Scientist: The target is a DNA-binding protein from Neisseriales: MELSVYIHCVGDETAARQFGVAIRTASSWRRMERAPSPQQALKIVELSAGKVDWKGIYAPYARHRLRRAGERSLPSSLLLGD

The starting antibody Fv, with heavy (HC) and light (LC) chains each numbered sequentially, is: VH: QVQLQQSGAELVKPGASVKLSCKASGYTFIGPDFYWVKQRPGQGLEWIGEIDRIDGKTNFNEKFKSKATLTVDKSSSTAYMQLSSLTSEDSAVYYCTRGFWLEYWGQGTLVTVSA VL: DIQMTQSPASLSVSVGETVTITCRASENINGNLAWYQQKQGKSPQLLVYAASYKGDGVPSRFSGSGSGTQYSLKINSLQSEDFGSYYCQHSSASTSTFGGGTKLEIK

Colleague: Every structure here, and every effect judged from its interface, is computed rather than measured.

Scientist: The first round pairs HC D33F with LC A93G. Asp33 forms a salt bridge with target Arg17, and Ala93 rests against target Glu13. Does the pair reduce affinity?

Colleague: No, predicted affinity increases, making this the reference. Phe33 lies against Arg17, while the backbones of Gly93 and LC Ser92 hydrogen-bond to target Arg17 and Thr14, respectively. HC Phe100 shifts from target Tyr6, Phe19 and Leu47 toward Val10 and Thr14. The new contacts may outweigh the lost salt bridge, though neither substitution can be credited alone.

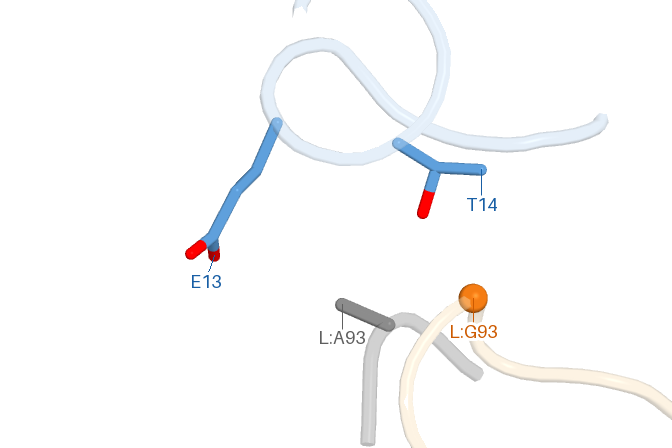
LC A93G near target Glu13 and Thr14, with the old side chain gray, the new one orange and target residues blue. In every panel, a dashed line is a polar contact in that particular model; the discussion ignores those that don't recur across predictions.

Scientist: HC Arg53, in CDR-H2, has no steady target contact. Does R53I leave affinity intact?

Colleague: No, predicted affinity drops. Isoleucine makes no steady contact either, so the contacts don't explain the loss.

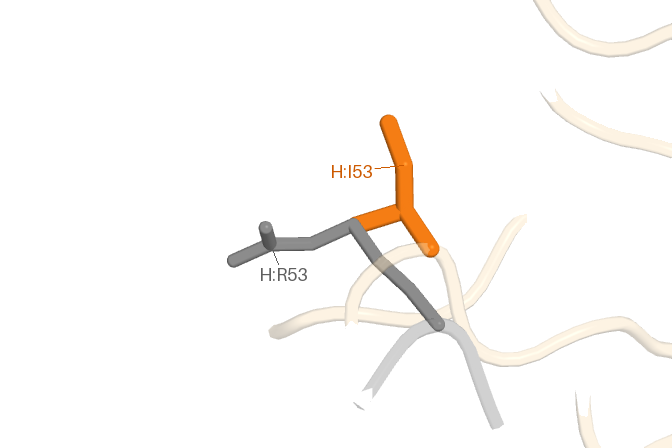
HC R53I, with no target residue close enough to draw.

Scientist: Next come LC N32D and LC Y49L. Asn32 sits against target Cys9 and Val10, and framework Tyr49 against target Lys51. Does this variant bind less well than the reference?

Colleague: Yes, far less well in the prediction, which yields no reliable binding arrangement. Putting charge beside nonpolar residues could be costly, as could removing the ring alongside the lysine.

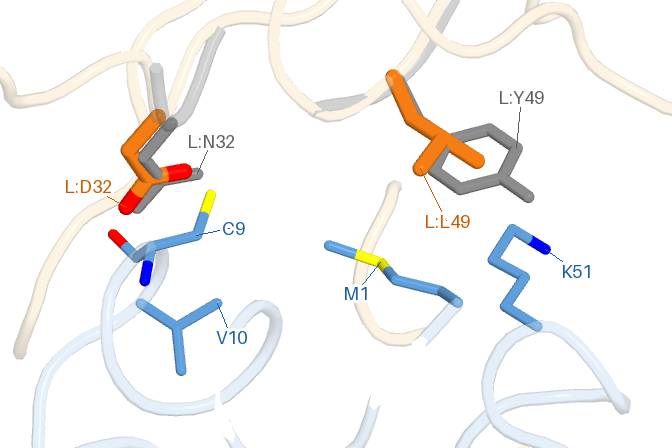
LC N32D and Y49L overlaid on the reference pose, with target Met1, Cys9, Val10 and Lys51.

Scientist: HC Phe33 covers target Arg17, and LC Tyr49 meets target Lys51. Do HC F33Y and LC Y49E together reduce affinity?

Colleague: Yes, predicted affinity falls steeply, and the binder's placement becomes uncertain. Glutamate could pair with lysine, but may be a poor replacement for a broad ring. The added hydroxyl at HC 33 could also be responsible.

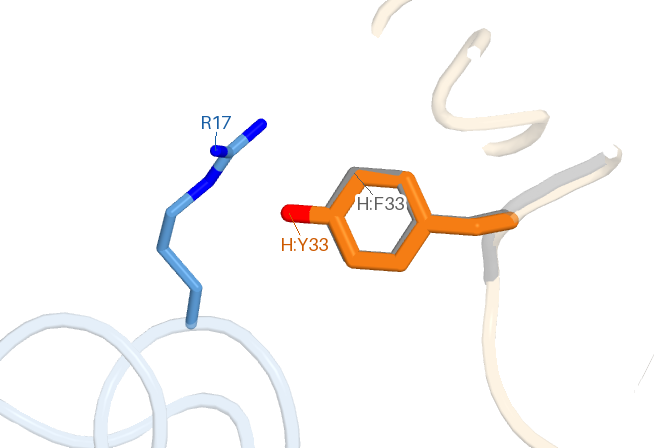
HC F33Y overlaid on the reference pose, with target Arg17.

Scientist: LC Gly31, in CDR-L1, only grazes target Cys9. Does G31L leave affinity intact?

Colleague: No, predicted affinity drops sharply, with no dependable pose. A bulky, greasy side chain may fit badly at this edge or disturb the loop.

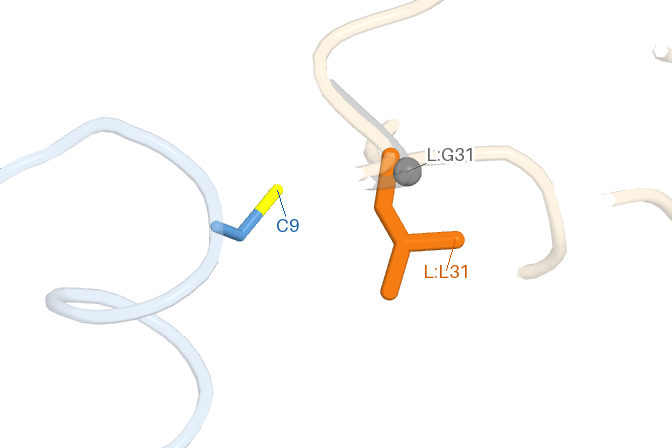
LC G31L overlaid on the reference pose, with target Cys9.

Scientist: LC Gly55, in CDR-L2, has no lasting target contact. Does the G55N variant bind less well?

Colleague: No, it is predicted to bind better and becomes the reference. Asn55 hydrogen-bonds to target Lys51. Its amide probably supplies a polar partner that glycine could not offer the lysine's charged tip.

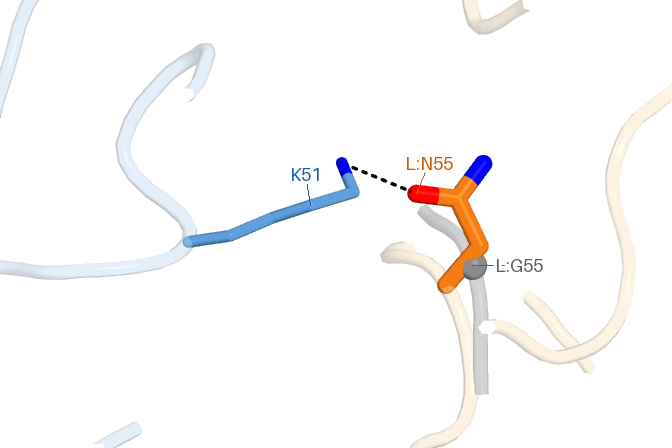
LC G55N beside target Lys51.

Scientist: LC Ala50 lightly touches target Met1 and Cys9. Does A50G reduce affinity?

Colleague: Yes, modelled affinity decreases. Gly50 retains only a faint contact with Met1. HC Trp101 loses target Val10, and HC Phe100 slips back toward its starting partners. The alanine's methyl may fill a small space that steadies this region.

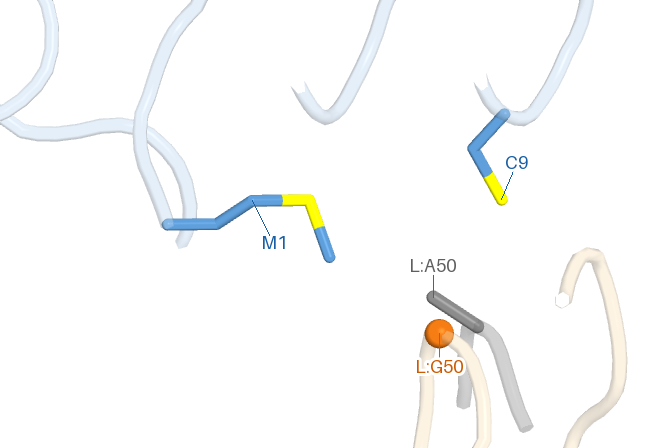
LC A50G with target Met1 and Cys9.

Scientist: HC Tyr35 brushes target Gln18, and HC Tyr104 brushes target Ala49. Do Y35E and Y104D together leave affinity intact?

Colleague: No, predicted affinity drops a long way. Neither acid makes steady target contact, Phe100 slips back again, and Trp101 loses Val10. The tyrosines may support the binder's loops more than their light contacts suggest.

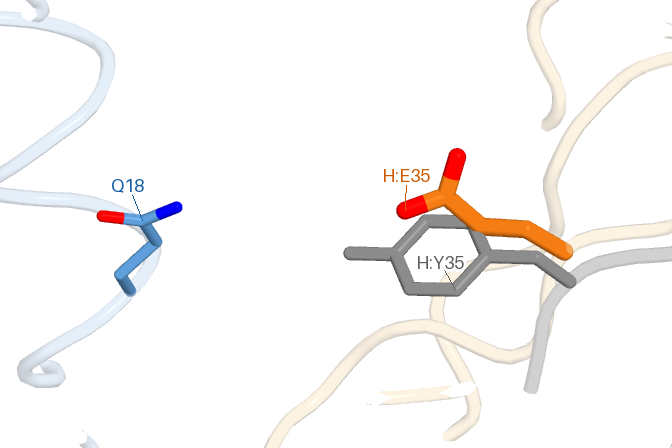
HC Y35E near target Gln18.

Scientist: HC Phe29, in CDR-H1, now just reaches target Glu46 and Leu47. Does the F29Y variant bind less well?

Colleague: Yes, it is expected to bind less well. Tyr29 presses against Glu46 but no longer reaches Leu47. The hydroxyl may suit this partly nonpolar helix face poorly.

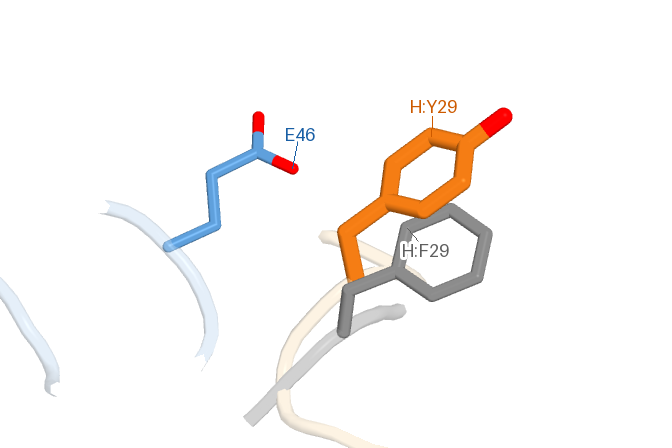
HC F29Y beside target Glu46.

Scientist: HC Gly31 makes a glancing contact with target Leu47. Does G31S reduce affinity?

Colleague: No, predicted affinity seems steady, and we keep the reference. Ser31 skims target Gln18 and Leu47, so a small side chain apparently fits. Phe100 slips back here too, so that movement alone need not be costly.

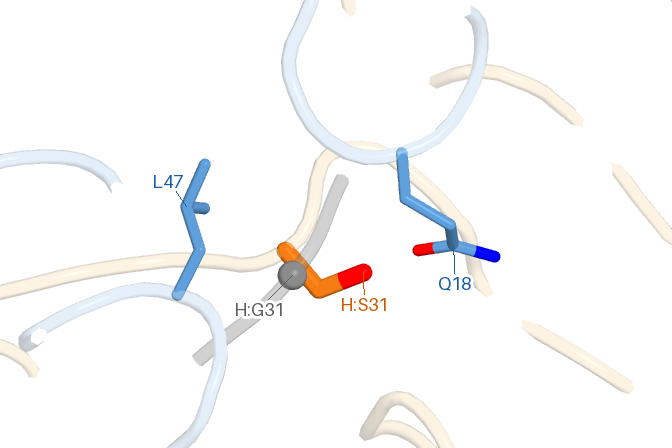
HC G31S with target Gln18 and Leu47.

Scientist: Now HC F33Y comes with LC Y49W. Phe33 lies against target Arg17 and Gln18, and Tyr49 against target Lys51. Is affinity left intact?

Colleague: No, computed affinity drops heavily. Trp49 spans target Met1, Tyr6 and Lys51, and HC Trp101 gains a hydrogen bond to Tyr6, but Tyr33 has no steady contact. Losing the ring's hold on Arg17 may outweigh those gains, though neither substitution is tested alone.

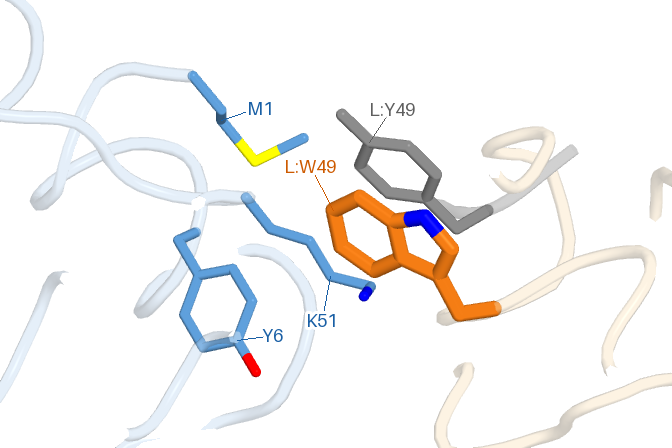
LC Y49W with target Met1, Tyr6 and Lys51.

Scientist: Take HC F34M with LC G31D. Phe34 has no steady target contact, and Gly31 grazes target Cys9. Does this variant bind less well?

Colleague: No, it is predicted to bind about as well, so the reference stands. Met34 stays clear of the target, and Asp31 still grazes Cys9. HC Thr28 gains a backbone hydrogen bond to target Glu46 and HC Phe29 meets target Leu42 and Lys43, while LC Asn32 loses target Val10. In this pairing, LC 31 accepts a short polar side chain.

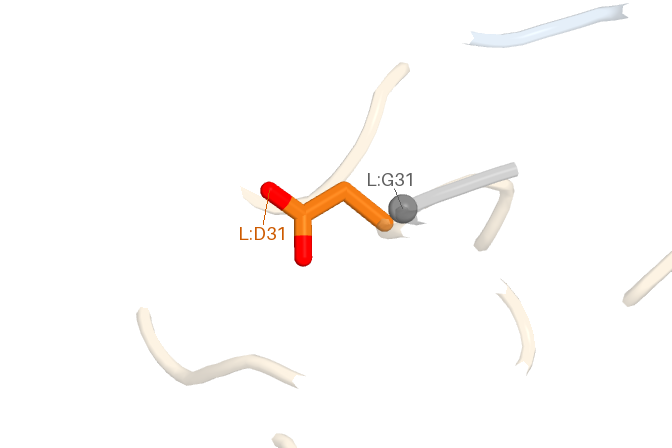
LC G31D, with no target residue near enough to show.

Scientist: HC Glu103 lies along target Lys51 and forms a salt bridge with it, while LC Asn32 touches target Cys9 and Val10. Do HC E103W and LC N32F reduce affinity?

Colleague: Yes, predicted affinity decreases greatly, and no convincing complex emerges. Tryptophan cannot keep the salt bridge, and phenylalanine may crowd the target helix. Either could account for it.

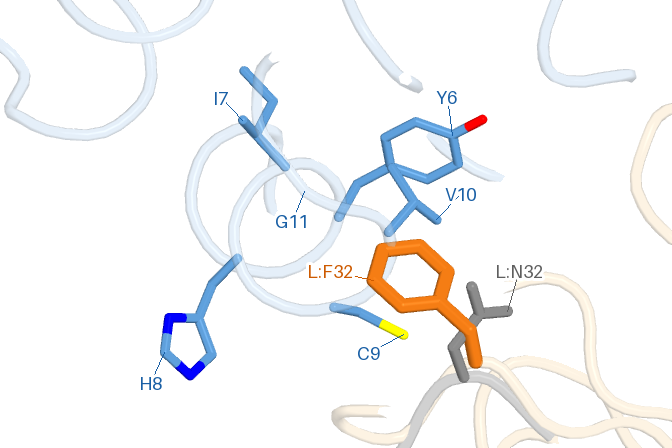
LC N32F overlaid on the reference pose, with target Tyr6 through Gly11.

Scientist: HC Phe100 nestles against target Val10, Thr14 and Gln18, and the LC Gly93 backbone bonds to target Arg17. Do HC F100Y and LC G93Y leave affinity intact?

Colleague: Yes, predicted affinity is about the same, and the reference is unchanged. Tyr100 keeps all three partners. Tyr93 preserves the backbone bond and adds target Glu13, while HC Tyr27 gains contact and a hydrogen bond with target Glu46. Either ring seems to serve at HC 100, and the backbone bond does not require glycine.

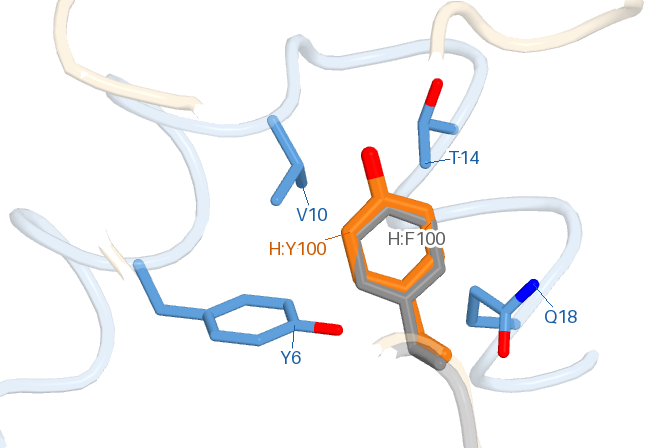
HC F100Y with target Tyr6, Val10, Thr14 and Gln18.

Scientist: What about HC W101E with LC G93A? Trp101 contacts target Val10 and Lys51, and Gly93 has that backbone bond to Arg17. Does the variant bind less well?

Colleague: Yes, it is predicted to bind far less well, without a trustworthy pose. I suspect the loss of tryptophan's broad nonpolar surface, since alanine at LC 93 was in the starting design, but the pairing prevents certainty.

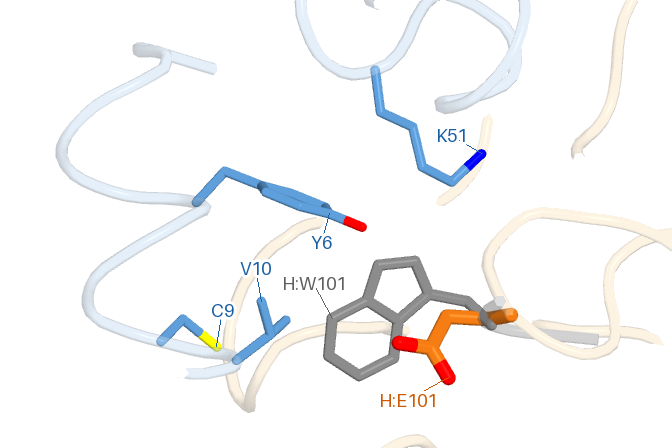
HC W101E overlaid on the reference pose, with target Tyr6, Cys9, Val10 and Lys51.

Scientist: Neither HC Asp52 nor HC Arg53 holds a steady target contact. Do D52N and R53P together reduce affinity?

Colleague: No, predicted affinity increases, and this becomes the reference. Neither new residue makes steady contact, but HC Tyr27 settles against target Glu46, and HC Thr28 hydrogen-bonds to it through backbone and side chain. HC Phe33 loses target Gln18. The pair may reshape CDR-H2 and reposition neighbouring CDR-H1, an indirect effect I can't assign to either substitution.

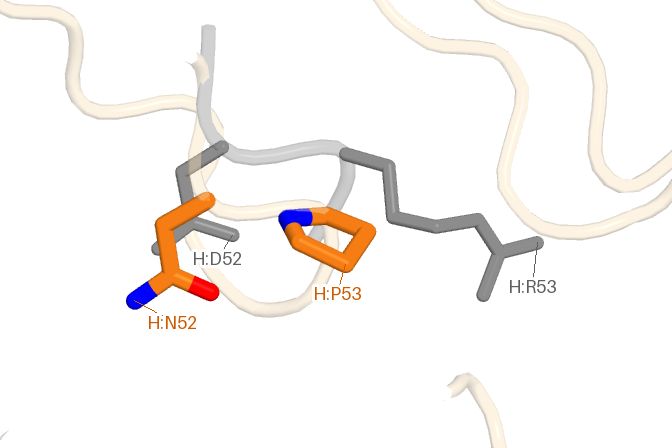
HC D52N and R53P, with no target residue within drawing range.

Scientist: HC Glu103 touches target Ala49 and keeps its salt bridge to Lys51, while LC Ala50 skims target Met1 and Cys9. Do HC E103D and LC A50L leave affinity intact?

Colleague: No, predicted affinity drops markedly. Asp103 loses the salt bridge and scarcely reaches either partner. Leu50 presses on target Met1, Tyr6 and Cys9, but Phe100 slips back, and Tyr27 and Thr28 release Glu46. Aspartate may be too short, and leucine may push the binder out of position.

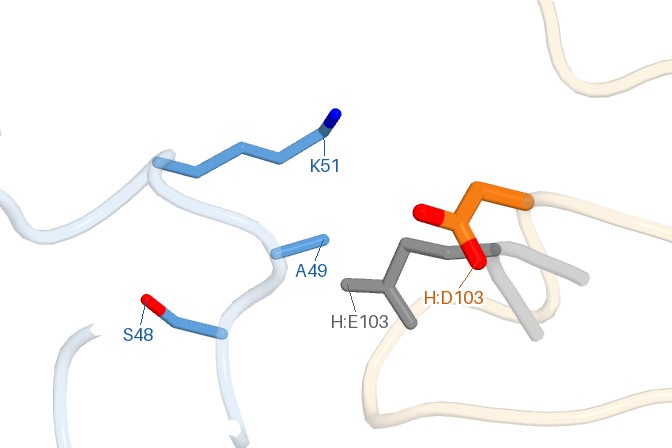
HC E103D with target Ser48, Ala49 and Lys51.

Scientist: Which design is best overall?

Colleague: The one carrying HC D33F, D52N and R53P with LC G55N and A93G. It is predicted to bind far better than the start, with a confidently modelled interface: VH: QVQLQQSGAELVKPGASVKLSCKASGYTFIGPFFYWVKQRPGQGLEWIGEINPIDGKTNFNEKFKSKATLTVDKSSSTAYMQLSSLTSEDSAVYYCTRGFWLEYWGQGTLVTVSA VL: DIQMTQSPASLSVSVGETVTITCRASENINGNLAWYQQKQGKSPQLLVYAASYKNDGVPSRFSGSGSGTQYSLKINSLQSEDFGSYYCQHSSGSTSTFGGGTKLEIK

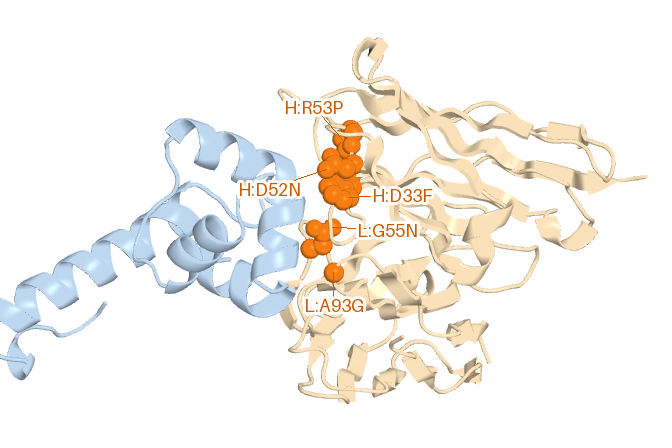
The final complex, with the target pale blue, the binder pale orange and side chains that differ from the start as orange spheres.

Scientist: So what does this target want from a binder?

Colleague: The predictions favor aromatic rings in CDR-H3: phenylalanine or tyrosine at HC 100 against target Val10, Thr14 and Gln18, and HC Trp101 across target Tyr6, Cys9, Val10 and Lys51. That lysine is best served by a long acid at HC 103, a tyrosine at LC 49 and an amide at LC 55. Target Arg17 takes the ring of HC Phe33, a salt bridge from HC Glu50 and a backbone bond from LC 93. HC Tyr27, Thr28 and Phe29 gather around target Glu46, perhaps helped by HC Asn52 and Pro53.

As single changes, the predictions disfavor leucine at LC 31, glycine at LC 50, tyrosine at HC 29 and isoleucine at HC 53. With evidence only from pairs, they also argue against swapping interface rings for acids, adding a hydroxyl at HC 33, replacing HC Glu103, LC Asn32 or LC Tyr49, and enlarging LC Ala50.